The target is an enoyl-CoA hydratase/isomerase family protein from the Asgard group.

Target sequence: MSESKNFENLKIDFIDEGNYVIVSLNRPNRLNALNNHTLEEISEALESLEVDPRARCVVLRGTKDFTKKPAFSAGADLSERGFPDLDRDNLRHQSHAMYRRHKWYNQIEEFPKPLIAAVDGYALGGGFELVLVCDIIIASKRSTFGFPEIKRGIFPANGGTQRLIRHLGKYKVKELMFFGDHYSAEKMHEWGIVSYLVDDNKFEEFLHEKASWLGNAPTNSLFVIKKAIDYGAQVPLDIGLQFEQMGYAINSTSRDVTEGVSAFLEKRKPEFKGK

Starting binder sequence: DDDDDDDDDDDDDKKNRRKAVKLFFRMLDRIMRKLIRRGDDDSLERFELLRRMVRHIMRWFVDDEDTRRFLDRRMEDAYKEIKERQRERRRRRR

Folding the sequences together gives this model.
Amino acid sequence: MSESKNFENLKIDFIDEGNYVIVSLNRPNRLNALNNHTLEEISEALESLEVDPRARCVVLRGTKDFTKKPAFSAGADLSERGFPDLDRDNLRHQSHAMYRRHKWYNQIEEFPKPLIAAVDGYALGGGFELVLVCDIIIASKRSTFGFPEIKRGIFPANGGTQRLIRHLGKYKVKELMFFGDHYSAEKMHEWGIVSYLVDDNKFEEFLHEKASWLGNAPTNSLFVIKKAIDYGAQVPLDIGLQFEQMGYAINSTSRDVTEGVSAFLEKRKPEFKGK
Amino acid sequence: DDDDDDDDDDDDDKKNRRKAVKLFFRMLDRIMRKLIRRGDDDSLERFELLRRMVRHIMRWFVDDEDTRRFLDRRMEDAYKEIKERQRERRRRRR
Repeated sequence: MSESKNFENLKIDFIDEGNYVIVSLNRPNRLNALNNHTLEEISEALESLEVDPRARCVVLRGTKDFTKKPAFSAGADLSERGFPDLDRDNLRHQSHAMYRRHKWYNQIEEFPKPLIAAVDGYALGGGFELVLVCDIIIASKRSTFGFPEIKRGIFPANGGTQRLIRHLGKYKVKELMFFGDHYSAEKMHEWGIVSYLVDDNKFEEFLHEKASWLGNAPTNSLFVIKKAIDYGAQVPLDIGLQFEQMGYAINSTSRDVTEGVSAFLEKRKPEFKGK
Repeated sequence: DDDDDDDDDDDDDKKNRRKAVKLFFRMLDRIMRKLIRRGDDDSLERFELLRRMVRHIMRWFVDDEDTRRFLDRRMEDAYKEIKERQRERRRRRR
């Protein structure tokens, strides 16, 4: 059980009434800055939750126990000295260090259940890059997004250039990254990055509503939808349709499909169990 | 008792899942053979995406490790053949 694992930089809350789990970044004194250990712990937590039937949906967020200002994450922890087994003066080791960080981001992105980024406060730099590997982005109106890396002579190197260019046009991505400015959650919603923009005082209620909906939805069907979209978008249409057909065929054996059809024919609400 | 009925339902689900897996293999074989015959510059990249998606589906729906290993071996053999045909096309274009 992932609940029995004590994480240094995360807080795990099982929300049994909604069949979902909250994974909170828990470095509030550092605005949830992402060091390598935090990224590793997120990946470990998700790997455990992949097989946990209590987690039919996962919410990734910053801890509500913040000491100064709310934050999802203010970015990479620049005080970190990298990996102890790699030599900073070796260019192949520097490239490999980024390869290791990319693997964690990729593992998080490939989580087989719905992953909500619940953003209340700062989502900056590596923190914004972590938001971009999630499936649904919910943000409070007070939330702030951006890539300030250029102001430090670095750039978004944890996949931000590549994931964002696939979602936005090149001029908006260059604007976000060239000037290092902060952007409102309203702007990110206008640009189609934020799925739901929510009043600050309604954020927690709305999050629970959406996470609970996914926690009671047919989990196998959600898995197939997610993989068909994510892999299908990378191939020509005729191959993507074959991905969809394959997913449909194996998903048709799920009990939730039988329940959904039966409930519809019997004019009752379905009770999906994620099987 | 209700628990025994639930166990019987599980057995039927497993039988249906096995049938769907067999159909899945036939569909996969057809796609793999199509990519092998084409052997064009994009076939290897498309096959790698297919392979990753198929691994996710199998890990999610299929508990049998031997079935997953058999599939992985078949996909690796197909990868090698697509790679060879792609090299042949490139040589002919020179």

Every structure here is modelled, and every verdict on binding is computed from that model, not measured.

What happens when the starting binder takes M27→F in its first helix, with R46→T and R52→Y in its second?

Prediction: The mutant scores far below the start and is dropped. Originally, binder M27 rests against target Q245 and M246, binder R46 against target P236, and binder R52 against target Y231. The mutant has no reliable modelled placement. A rigid ring may fit poorly where flexible methionine sat, but any of the substitutions could be responsible.

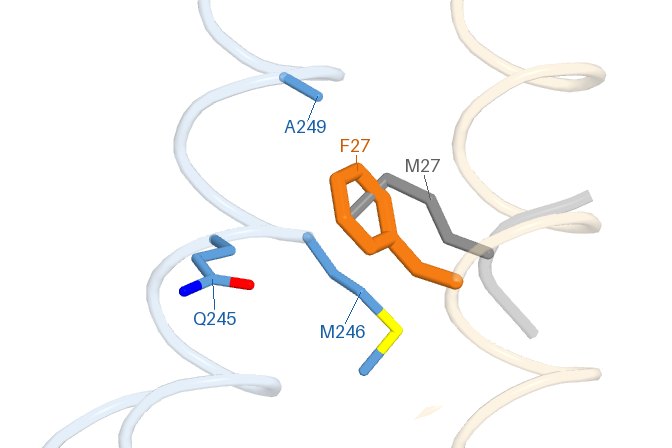
Binder M27→F near target Q245, M246 and A249, with the old side chain gray, the new one orange and target residues blue. In every panel, a dashed line is a polar contact in that particular model; the text follows the consensus of the predictions, so the two can differ.

How does M53→N, in the binder's second helix, fare alone?

Prediction: It is predicted to be helpful, and this mutant becomes the running best. Asparagine keeps methionine's contacts with target Y231 and F243 and adds packing and a hydrogen bond with target K227. Binder H56 also gains a hydrogen bond to that lysine. These polar partners plausibly outweigh losses elsewhere, including binder L50's contact with target F243.

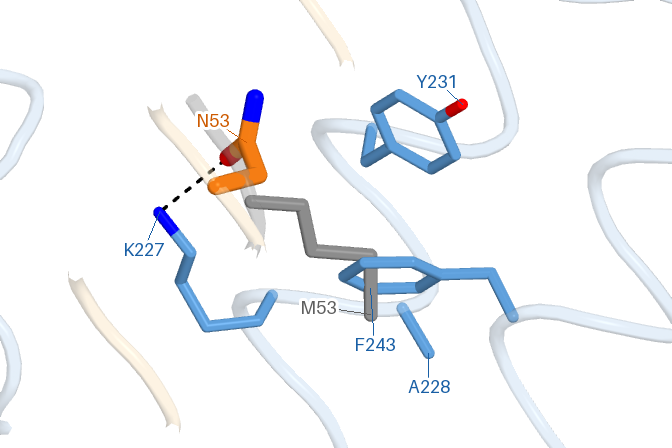
Binder M53→N among target K227, A228, Y231 and F243.

What if the binder next takes F24→W, L28→V and V54→G?

Prediction: Modelled binding is greatly reduced. In the running best, binder F24 and L28 meet target M246, with F24 also reaching target I250, while binder V54 only grazes the surface. No dependable complex emerges afterward. Reshaped hydrophobic packing could be the cause, as could glycine's tendency to loosen a helix.

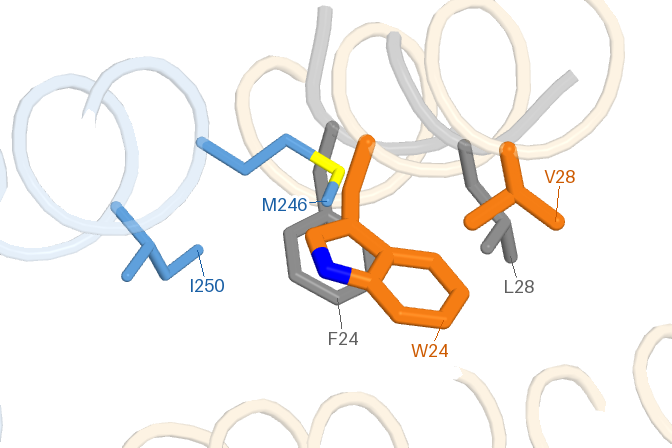
Binder F24→W and L28→V beside target M246 and I250.

What do two aspartates, L49→D and N53→D, do in the binder's second helix?

Prediction: The pair is predicted to be very harmful. Binder L49 had lain against target Y231 and Q234, and binder N53 against target K227, Y231 and F243. The mutant cannot be placed with confidence. Despite the nearby lysine, burying negative charges against this largely aromatic patch is probably costly.

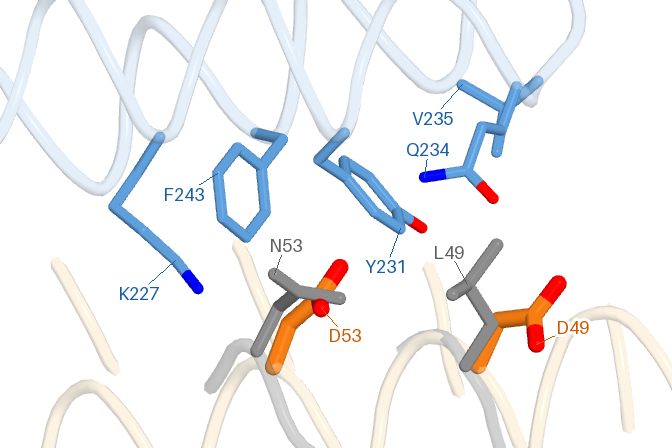
Binder L49→D and N53→D, laid onto the earlier design's pose, with target K227, Y231, Q234, V235 and F243.

What comes of W60→R, farther along that binder helix?

Prediction: This single substitution scores far below the running best. The tryptophan sits against target P112, K113 and F223 and hydrogen-bonds to target N220, whereas arginine leaves the binding arrangement uncertain. Arginine can also donate hydrogen bonds, so the site seems to favor the broad aromatic ring over a flexible, charged chain.

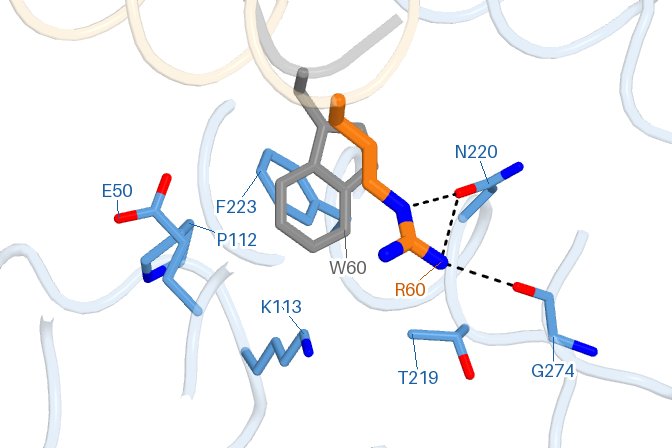
Binder W60→R with target P112, K113, N220 and F223.

How does the binder respond to D13→E in its first helix?

Prediction: Expected binding is essentially unchanged, and D13 stays. The aspartate only brushes target R255, while the longer glutamate forms a salt bridge with it, and binder R17 gains a hydrogen bond to target T253. These bonds may add little because water competes for the same polar groups.

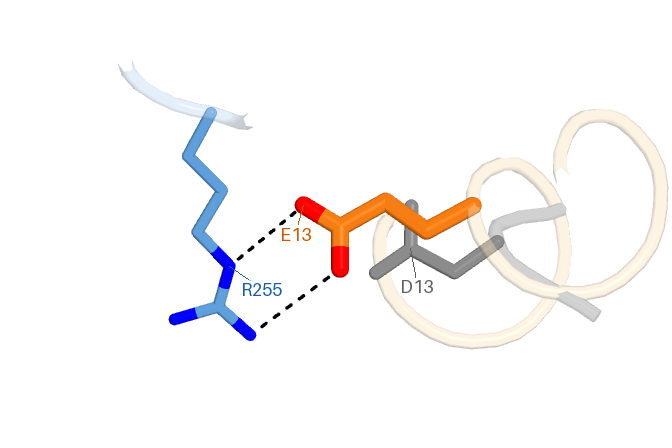
Binder D13→E beside target R255.

What is the effect of F61→I in the binder's second helix?

Prediction: The substitution is predicted to be severely harmful. Phenylalanine nestles among target N220, F223, V224, I250 and N251, and with isoleucine the model finds no convincing fit. Hydrophobicity alone appears insufficient: a smaller, branched side chain probably cannot span this pocket as the flat ring does.

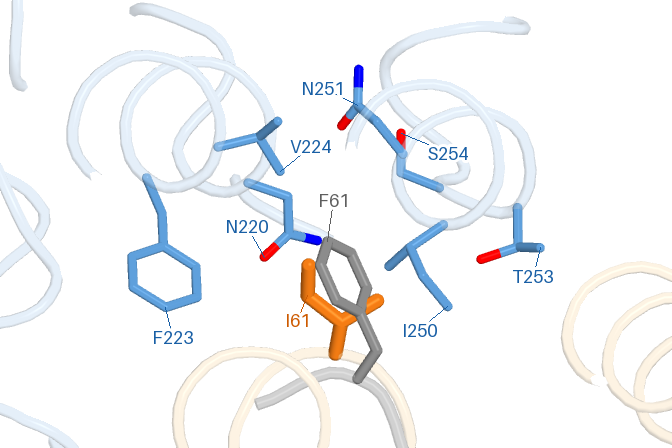
Binder F61→I among target N220, F223, V224, I250 and N251.

Where do R52→N and N53→L together leave the binder?

Prediction: They put it far below the running best. They remove binder R52's salt bridge to target E110 and binder N53's hydrogen bond to target K227, and the new contacts cannot be modelled reliably. The starting methionine also lacks that hydrogen bond, so leucine's shape or the missing arginine may matter too.

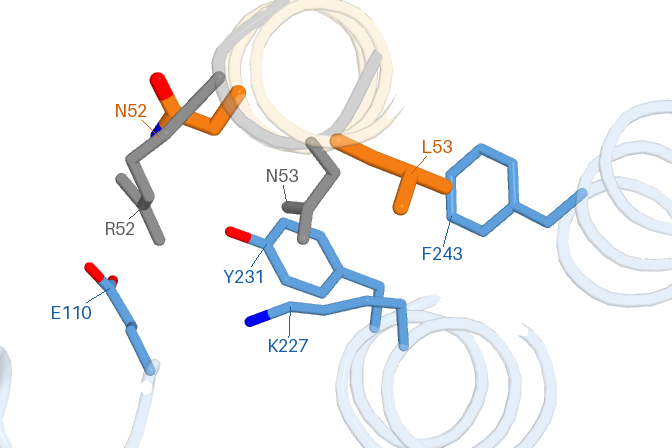
Binder R52→N and N53→L near target E110, K227, Y231 and F243.

What about F24→L and H56→A, one in each of these binder helices?

Prediction: Computed binding is sharply reduced. Leucine retains phenylalanine's contacts with target M246 and I250. Alanine gives up histidine's hydrogen bond to target K227 and most of its packing against target P112, F223 and K227. Although the histidine's loss is more visible, the smaller residue at binder position 24 could matter as much or more.

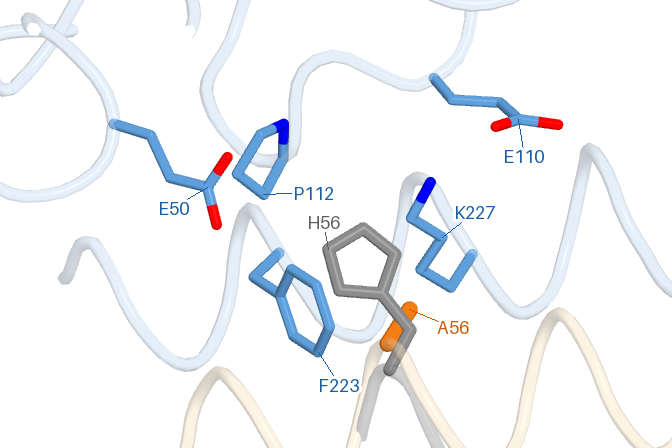
Binder H56→A near target E110, P112, F223 and K227.

How does L49→S fare alongside N53→D in the binder?

Prediction: This mutant scores far below the running best. Binder L49's packing against target Y231 and Q234 and binder N53's hydrogen bond to target K227 give way to an unresolved interface. Serine does not rescue the earlier aspartate pair, suggesting that charge at binder position 53, polarity at 49, or both suit this patch poorly.

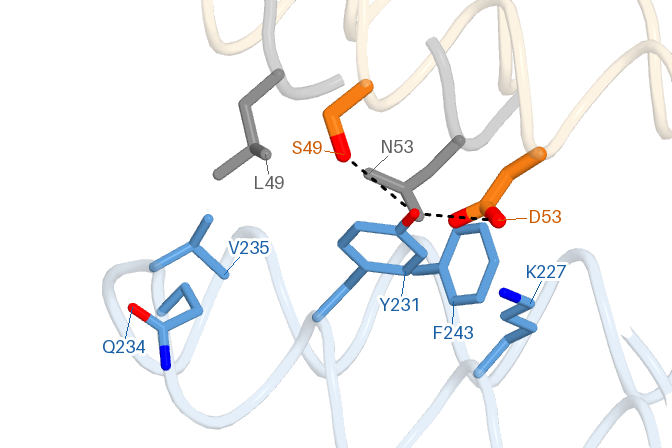
Binder L49→S and N53→D with target K227, Y231, Q234, V235 and F243.

What follows from N53→M, the binder's original residue, combined with I57→L?

Prediction: Modelled binding is reduced, and neither substitution is kept. Methionine touches target Y231, V235 and F243 but loses the hydrogen bond to target K227. At binder position 57, leucine keeps target F243 while trading F223 for M246 and G247. The decline agrees with asparagine's earlier advantage over methionine, so leucine need not be at fault.

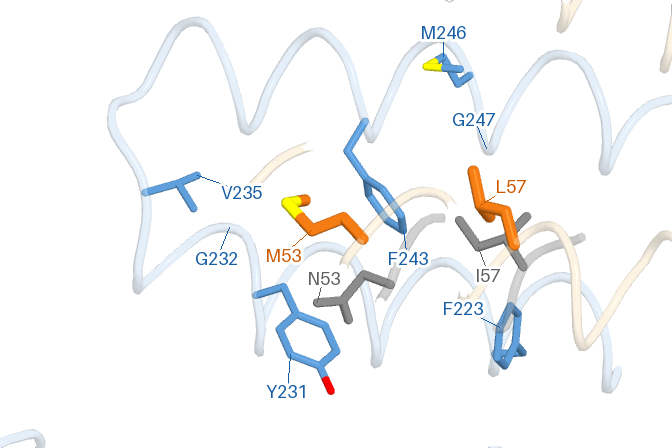
Binder N53→M and I57→L among target F223, Y231, V235, F243, M246 and G247.

What do two tyrosines, K34→Y and H56→Y, do to the binder?

Prediction: Together they are predicted to be strongly harmful. Binder K34 had formed a salt bridge with target D238, and binder H56 a hydrogen bond with target K227. The mutant has no trustworthy position on the target. Tyrosine lacks lysine's charge and may crowd histidine's site, but these effects cannot be separated.

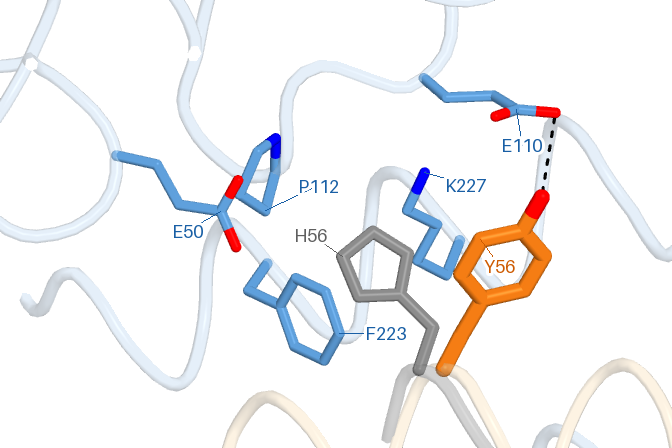
Binder H56→Y near target E110, P112, F223 and K227.

How does R17→L play out in the binder's first helix?

Prediction: It is predicted to be harmless, without a clear gain, so R17 stays. Arginine and leucine both merely skim target T253. With so little contact, exchanging a charged side chain for a hydrophobic one probably changes little at the interface.

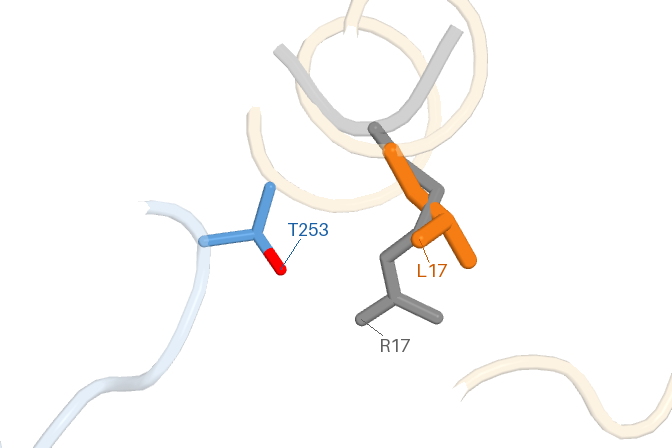
Binder R17→L beside target T253.

What happens when the binder takes I31→T and N53→F?

Prediction: Expected binding is improved, and both substitutions enter the running best. Binder T31 keeps contact with target Q242 but lets go of M246. Binder F53 lies against target K227, Y231, F243 and now M246, while binder L50 regains target F243. Broader hydrophobic packing may outweigh the lost hydrogen bonds to target K227 and salt bridge to target E110, though threonine could share the credit.

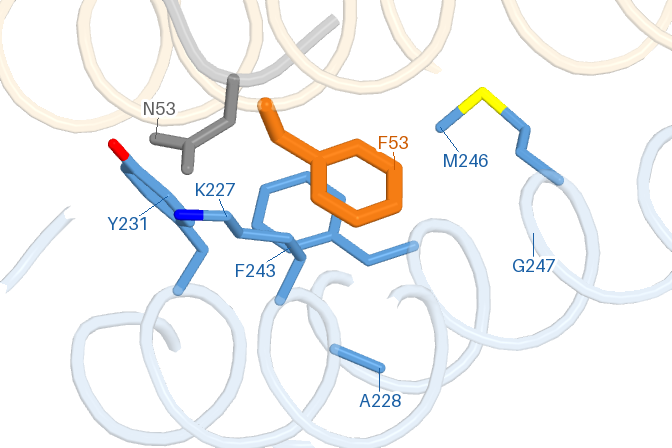
Binder N53→F among target K227, Y231, F243 and M246.

How do the hydrophobic exchanges M27→I, L49→V and I57→L affect the binder?

Prediction: The mutant scores above the running best and replaces it. Binder I27 holds target Q245 and M246 but loses A249. Binder V49 adds target F243 to Y231, Q234 and V235, and binder L57 adds target I250 to F223. The salt bridge with target D238 passes from binder K34 to R38. A closer fit of nonpolar shapes seems likely, with no single substitution isolated.

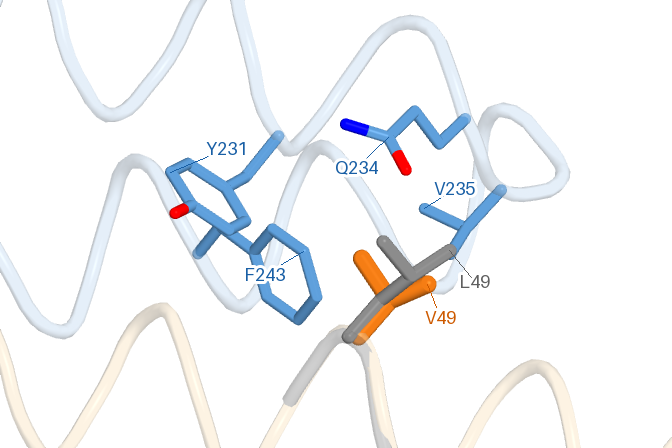
Binder L49→V with target Y231, Q234, V235 and F243.

What results from N16→K, R17→K and H56→A in this binder?

Prediction: Computed binding is about unchanged, and the running best stands. Binder K16 comes just within reach of target T258, and binder K17 meets target T253 as arginine did. Alanine loses histidine's hydrogen bonds to target E110 and Y231, and the contacts do not explain why this is tolerated. The earlier drop with H56→A may owe more to F24→L, or the other substitutions now present may compensate.

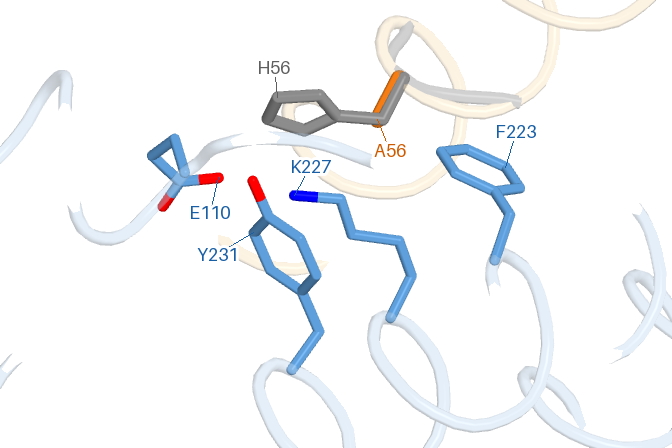
Binder H56→A near target E110, F223, K227 and Y231.

What about R17→K with I27→V in the binder's first helix?

Prediction: The pair is predicted to be harmless but offers no clear advantage and is not carried forward. Binder K17 preserves the contact with target T253, and binder V27 keeps target Q245 and M246 while adding Q242. Binder T31 and L57 also reach target M246, perhaps making up for valine's smaller size.

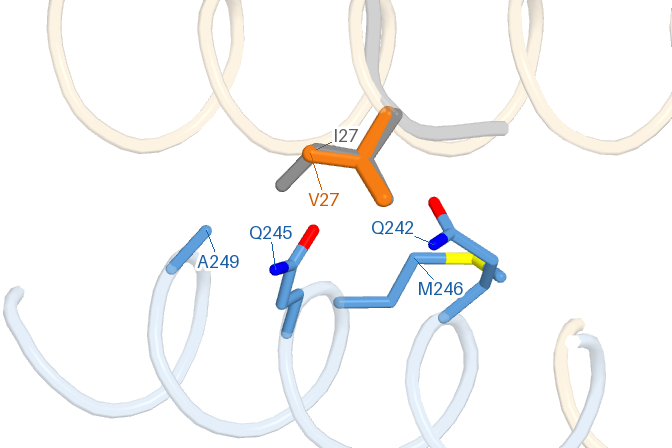
Binder I27→V beside target Q242, Q245, M246 and A249.

Which design comes out best overall?

The binder carrying M27→I, I31→T, L49→V, M53→F and I57→L does, with predicted binding greatly improved over the start and a confidently modelled interface.

Final binder sequence: DDDDDDDDDDDDDKKNRRKAVKLFFRILDRTMRKLIRRGDDDSLERFEVLRRFVRHLMRWFVDDEDTRRFLDRRMEDAYKEIKERQRERRRRRR

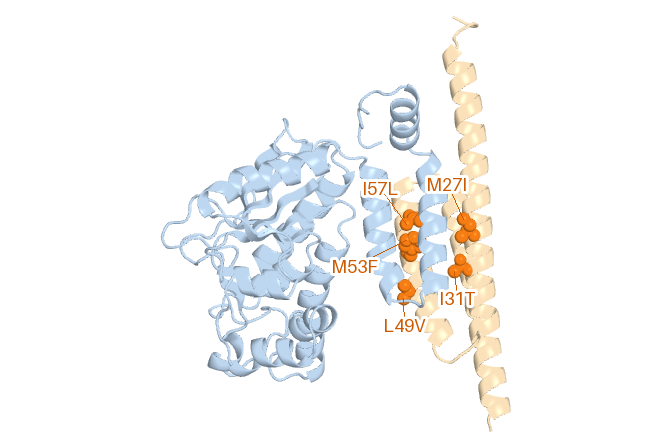
The whole final complex, with the target pale blue, the binder pale orange and side chains that differ from the start as orange spheres.

What does this target want from a binder?

The predictions favor a mostly hydrophobic face across two helices. The clearest evidence supports two aromatic residues: binder W60 against target P112, K113 and F223, with a hydrogen bond to N220, and binder F61 among target F223, V224 and I250.

Near target Y231 and F243, they favor valine or leucine at binder position 49 and phenylalanine at 53, as tested alongside T31; neutral asparagine at 53 also scores above methionine. Binder F24, I27, L28, L50 and L57 cover the patch around target M246 and I250, with valine tolerated at 27. A positive binder residue at 34 or 38 pairs with target D238, though its value is never isolated. Binder positions 13 and 17 accept the substitutions tried, and H56 appears replaceable by alanine in at least one setting.

The predictions argue most directly against arginine at binder position 60 and isoleucine at 61. Less certainly, because these come in combinations, they disfavor aspartate or leucine at 53, polar residues at 49, bulkier rings at 27 or 56, glycine at 54, and replacing F24 or R52.